User: A loop phenylalanine, just past a helix ending in two leucines, marks this site on a DUF3173 domain-containing protein from Lactobacillaceae.

The target is: MLVDKKMLMQLGFSGYKAGQIIHQCKLNLVADGHGFYANRKCGQVPLHAIVSLLGFNPFEDLAMVT

The starting nanobody is: QVQLQESGGGLVQPGGSLRLSCAASGRSISGYSGSWFRQAPGKEREFVATANPTGTFLFYADSVQGRFTVSRDNAKNTVYLQMNSLKPEDTAVYYCAIAVFPNRVNYRTYWGQGTQVTVSS

Co-folded model of the target and the binder:
Amino acid sequence: MLVDKKMLMQLGFSGYKAGQIIHQCKLNLVADGHGFYANRKCGQVPLHAIVSLLGFNPFEDLAMVT
Amino acid sequence: QVQLQESGGGLVQPGGSLRLSCAASGRSISGYSGSWFRQAPGKEREFVATANPTGTFLFYADSVQGRFTVSRDNAKNTVYLQMNSLKPEDTAVYYCAIAVFPNRVNYRTYWGQGTQVTVSS
């Protein structure tokens, strides 16, 4: 599952906070050897990077209905 | 495989402070992010804060930014939440969570049982 800023905002994160999450996930993926994510135009990250960063799955543990 | 025990909750007046602890056992948490959630009666569970494994990325919900501080002590296998300037709307059960990855495609989120925080006059 690929995750972008808009999907995080639908969960209730502000645009700034959602952007921080995506940015840090891209940095972590580059550090793990995935140089594709150094591309500033890449706006999507795999869900496992989100879960690794946050310590939980926001799509499983937070409802999108809000 | 991981047990999480929250502590430090209680009754406090508005403007007061509390420090929550989440002691982990069964596994070292030094490689995993630790996070805090809360759930008030009749409301959905709400994200509060996360600290990455090294404590170099600290991330907060807008509702607590500037008032709460997440931290960790990996030598004690513990995650903390310092809550300052408490308000009645902070009243909730507070949970900690750790996502553990046995491999890069499988993970499991472990949750504590929660600690009650009540902010009331």

How do they meet?

Reply: All structures and outcomes here are computed predictions, not measurements. Numbering runs sequentially along each chain, and residues are the binder's unless marked as the target's.

That phenylalanine, target F56, lies against F37, F47 and T109. S33, T50 and A99 hydrogen-bond to the target backbone from S52 to G55. In CDR2, F57 rests on target Q24 and L53, while F59 covers target F13, K17, Q20 and I21.

User: What does R104L do in CDR3?

Reply: It is predicted to be harmless. Arginine grazes target H34 and H48, whereas leucine settles against that H48. Elsewhere, A99 loses its backbone bond to target G55. The parent sequence, the best so far, stays unchanged.

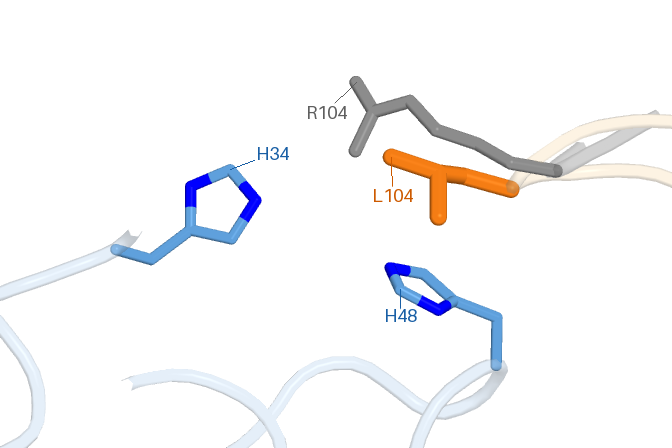
R104L is shown with the old side chain gray, the new one orange, and target H34 and H48 blue. In every panel, a dashed line is a polar contact in that particular model; the text counts only contacts that most of the models share.

User: What about T50F with F57S?

Reply: This candidate is predicted to bind far worse. It has no reliable pose, so its contacts are unknown. Phenylalanine cannot keep threonine's side-chain bond to the target L54 backbone, and serine removes the ring lying on target Q24 and L53. Either could be responsible.

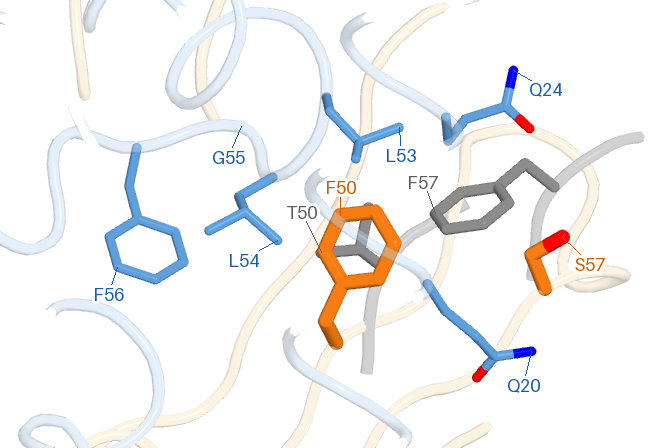
T50F and F57S are shown near target Q24, L53 and L54.

User: And F57L with Y107F?

Reply: The pair is a large predicted loss. Y107 normally touches target V51 and hydrogen-bonds to target N57. Removing its hydroxyl or the ring at 57 may matter, but the new placement is too uncertain to say.

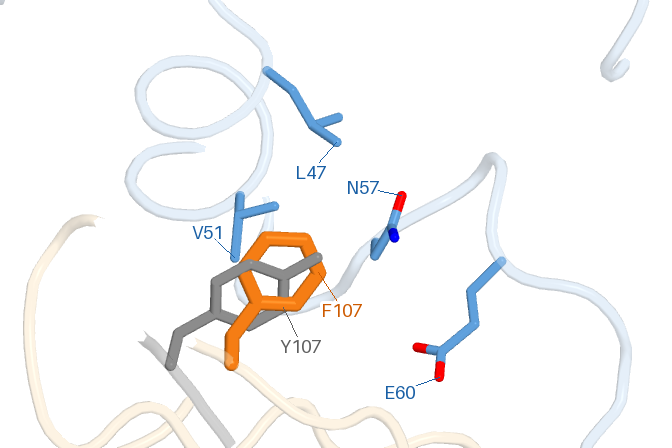
Y107F appears with target V51 and N57.

User: How does R104Y fare?

Reply: It is about level by the score. Tyrosine makes fuller contact with target H48 than arginine does, while F47 leaves target F13. As with leucine, that extra packing brings no evident benefit.

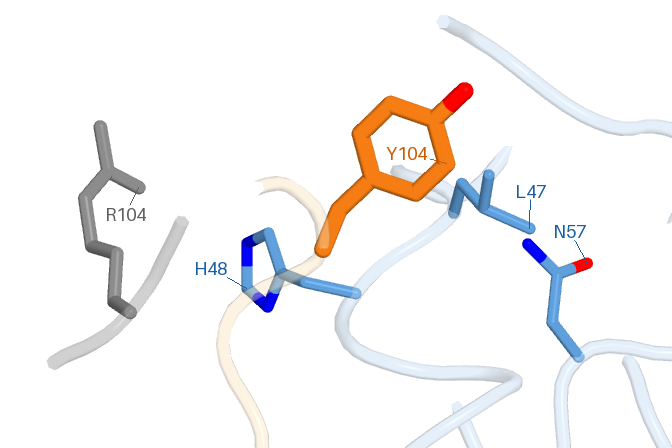
R104Y is shown near target H48, with the old binder laid onto the new pose.

User: What happens with A97Q?

Reply: Predicted binding hardly changes. Alanine only brushes target G55; glutamine presses against it and bonds to its backbone. The pose shifts, adding framework contacts with target A63 and M64 but breaking D62's bond to target S14, so the effects may cancel.

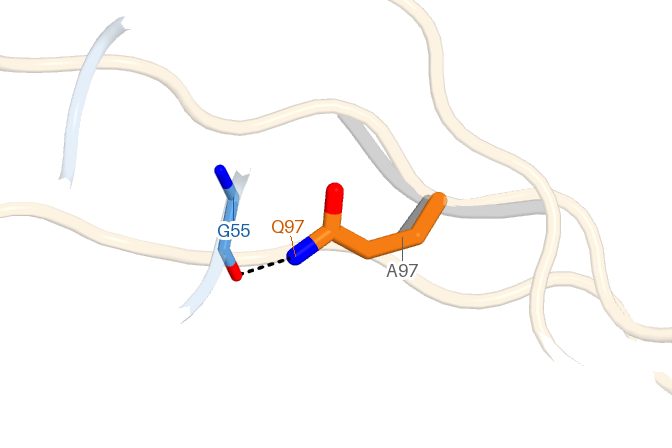
A97Q is shown beside target G55, with the old binder laid onto the new pose.

User: And S33F together with F57L?

Reply: They are predicted to be very harmful, and no dependable pose emerges. S33, in CDR1, bonds to the backbone of target S52 and L53, where a bulky ring probably fits poorly. However, F57L could also explain the drop.

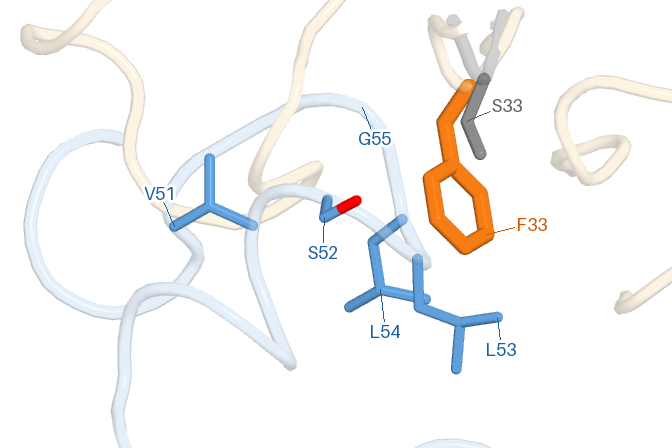
S33F is shown near target S52 and L53, with the variant laid onto the earlier design's pose.

User: What does T109I change?

Reply: This mutation is predicted to be neutral. Both branched side chains lean on target F56, suggesting that the hydroxyl is dispensable here. The parent sequence keeps threonine.

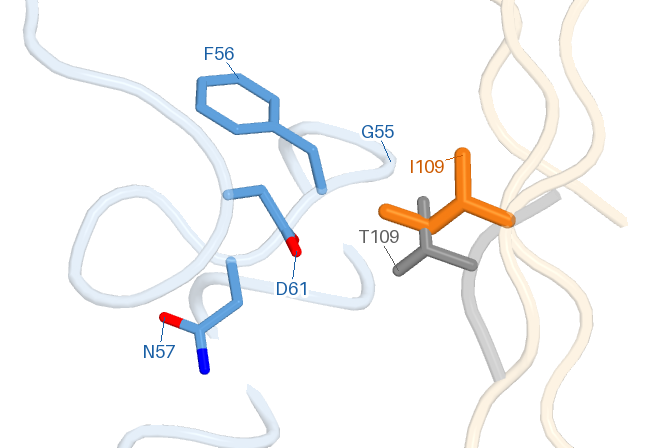
T109I appears with target G55, F56, N57 and D61.

User: What about F57I?

Reply: The candidate is predicted to bind more weakly. Isoleucine keeps contact with target Q24 but loses target L53. Phenylalanine's broad ring seems to span a gap that the smaller side chain cannot.

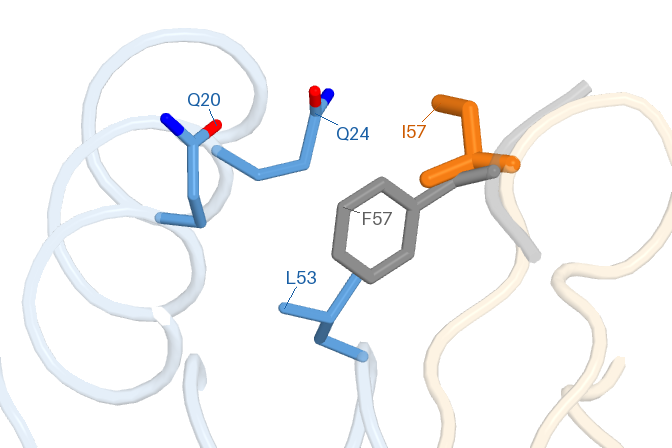
F57I is shown with target Q20, Q24 and L53.

User: And S35T with F57T?

Reply: This one is far inferior by the score and cannot be placed reliably. S35 sits at the edge of contact with target L54, G55 and F56. An added methyl might crowd it, or losing the F57 ring might account for the result.

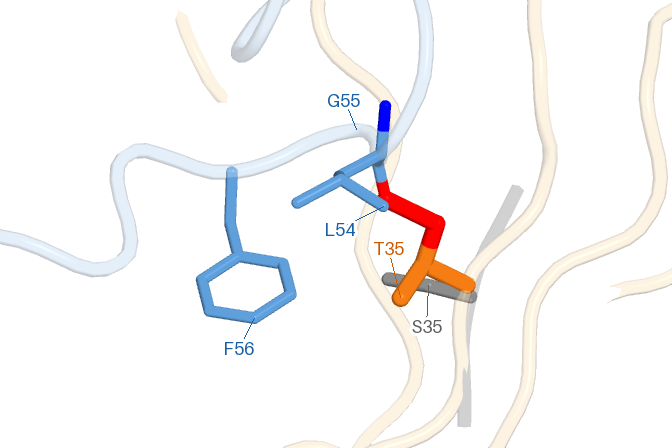
S35T appears beside target L54, G55 and F56.

User: How does F57Y do?

Reply: It is predicted to bind worse. Tyrosine adds only a hydroxyl, yet the pose becomes uncertain. Perhaps the space by target Q24 and L53 suits a ring without a polar tip.

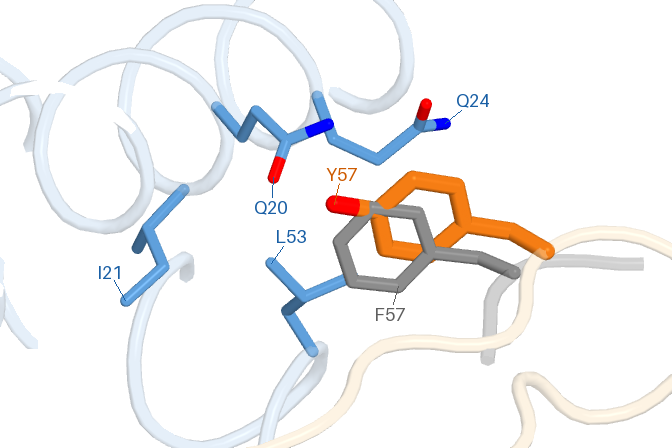
F57Y is shown among target Q20, I21, Q24 and L53.

User: What about F59M?

Reply: It is predicted to bind more tightly and becomes the parent sequence. Methionine retains target F13, K17 and I21, while target Q20 now meets F57 instead. A flexible, nonpolar chain may fit this patch better than a rigid ring. Elsewhere, the R104 backbone gains a bond to target H48, and D62 loses its bond to target S14.

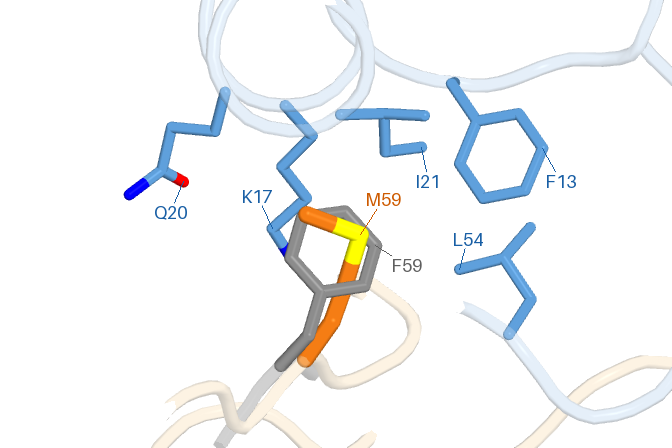
F59M appears with target F13, K17, Q20 and I21.

User: And T50A with F101I?

Reply: Together they are a predicted loss against the new parent sequence. Alanine still touches target L54 but no longer bonds to its backbone. Isoleucine keeps target V51 and S52 but misses target H48, which F101 reaches in the parent sequence. Their separate costs are unknown.

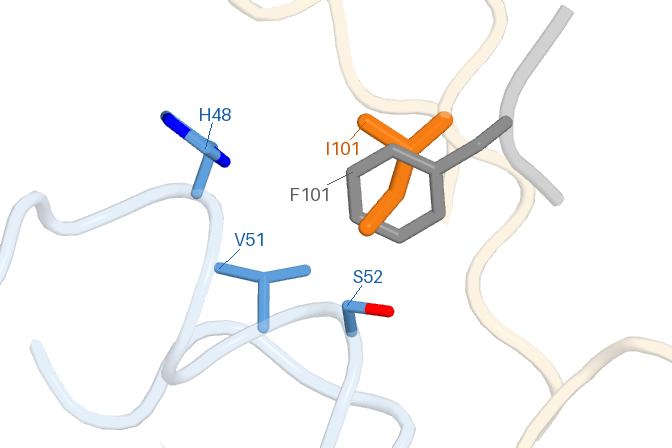
F101I is shown with target H48, V51 and S52.

User: What does P102E do?

Reply: This mutation is predicted to be helpful and joins F59M in the parent sequence. Neither proline nor glutamate touches the target consistently, so direct contacts do not explain it. F47 gains target L62, and Y107 packs less against target N57; removing proline may let CDR3 settle differently.

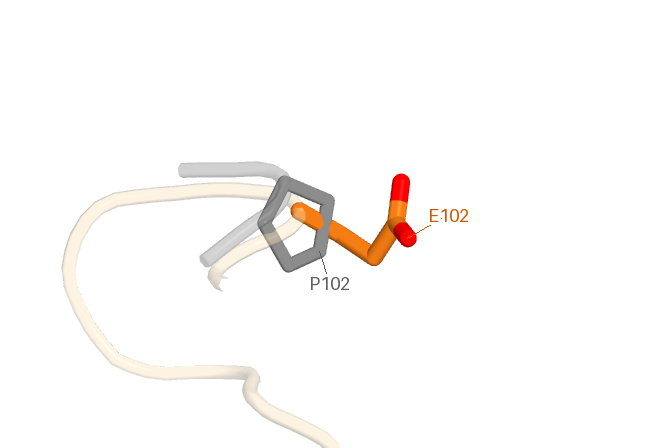
P102E is shown with no target residue close enough to draw.

User: How about N52F?

Reply: It is inferior by the score. Asparagine skims target L53, whereas phenylalanine lies against target N28 and L53. However, framework E44, R45 and F47 lose contacts with target A63, D61 and L62, respectively, which may outweigh the local addition.

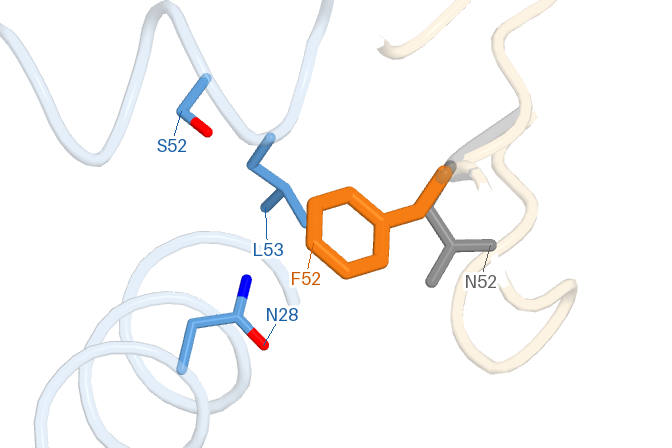
N52F appears near target N28, S52 and L53.

User: And Y107I?

Reply: The prediction is weaker binding. Isoleucine preserves contact with target V51 but cannot supply tyrosine's hydrogen bond to target N57. Nonpolar packing alone seems insufficient here.

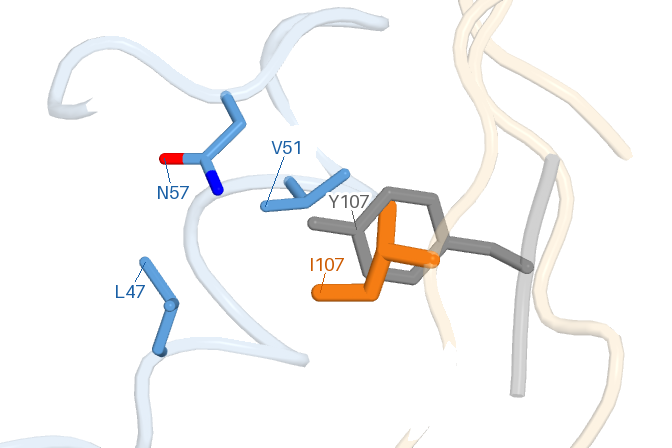
Y107I is shown with target L47, V51 and N57.

User: What about S35P with R104E?

Reply: The pair is a predicted gain, and both are kept. In the parent sequence S35 rests on target F56; proline also covers target G55. Glutamate preserves arginine's hydrogen bonds to target H34 and, through its backbone, target H48, and adds packing against both, despite sitting near the like charge of target D32. Neither mutation can be credited alone.

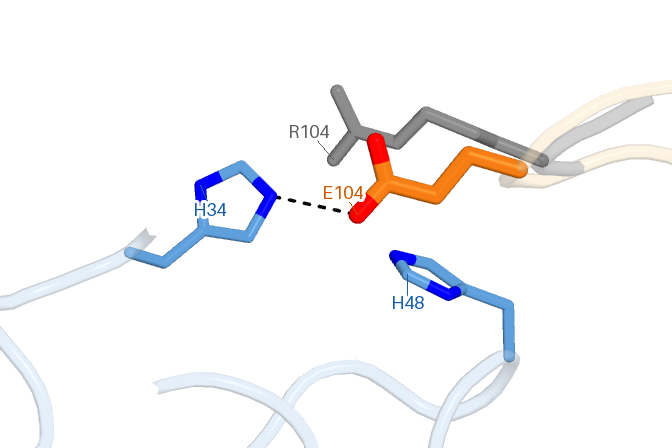
R104E appears beside target H34 and H48.

User: Which candidate is best overall?

Reply: The one carrying S35P, F59M, P102E and R104E. It is predicted to bind far better than the start, with moderate confidence in its interface.

Its sequence is: QVQLQESGGGLVQPGGSLRLSCAASGRSISGYSGPWFRQAPGKEREFVATANPTGTFLMYADSVQGRFTVSRDNAKNTVYLQMNSLKPEDTAVYYCAIAVFENEVNYRTYWGQGTQVTVSS

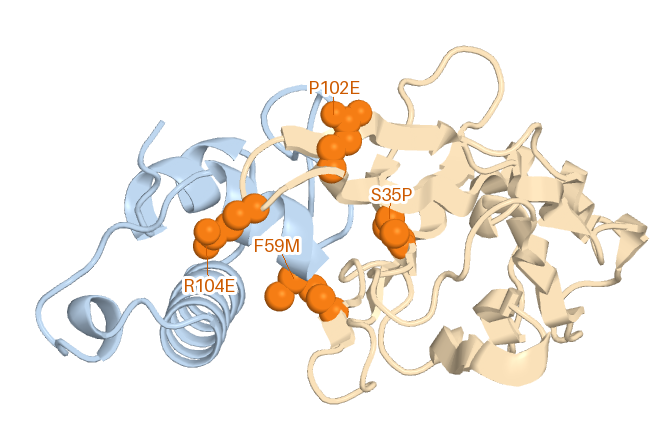
The whole final complex shows the target pale blue, the binder pale orange, and side chains that differ from the start as orange spheres.

User: What does this target want from a binder?

Reply: The predictions favor phenylalanine at 57, bridging target Q24 and L53, methionine at 59 on the neighboring patch, and tyrosine at 107 for both packing and hydrogen bonding. The best candidate also keeps small hydroxyl side chains at 33 and 50 against the target backbone, and F101 over target V51 and S52, though these are changed only in pairs. Aromatic F37 and F47, never varied, cover target F56 and L62.

Glutamate is favored at 102, as is P35 paired with E104. The predictions argue against replacing F57, even conservatively, and against adding a bulky ring at 52, where more local contact accompanies a poorer result.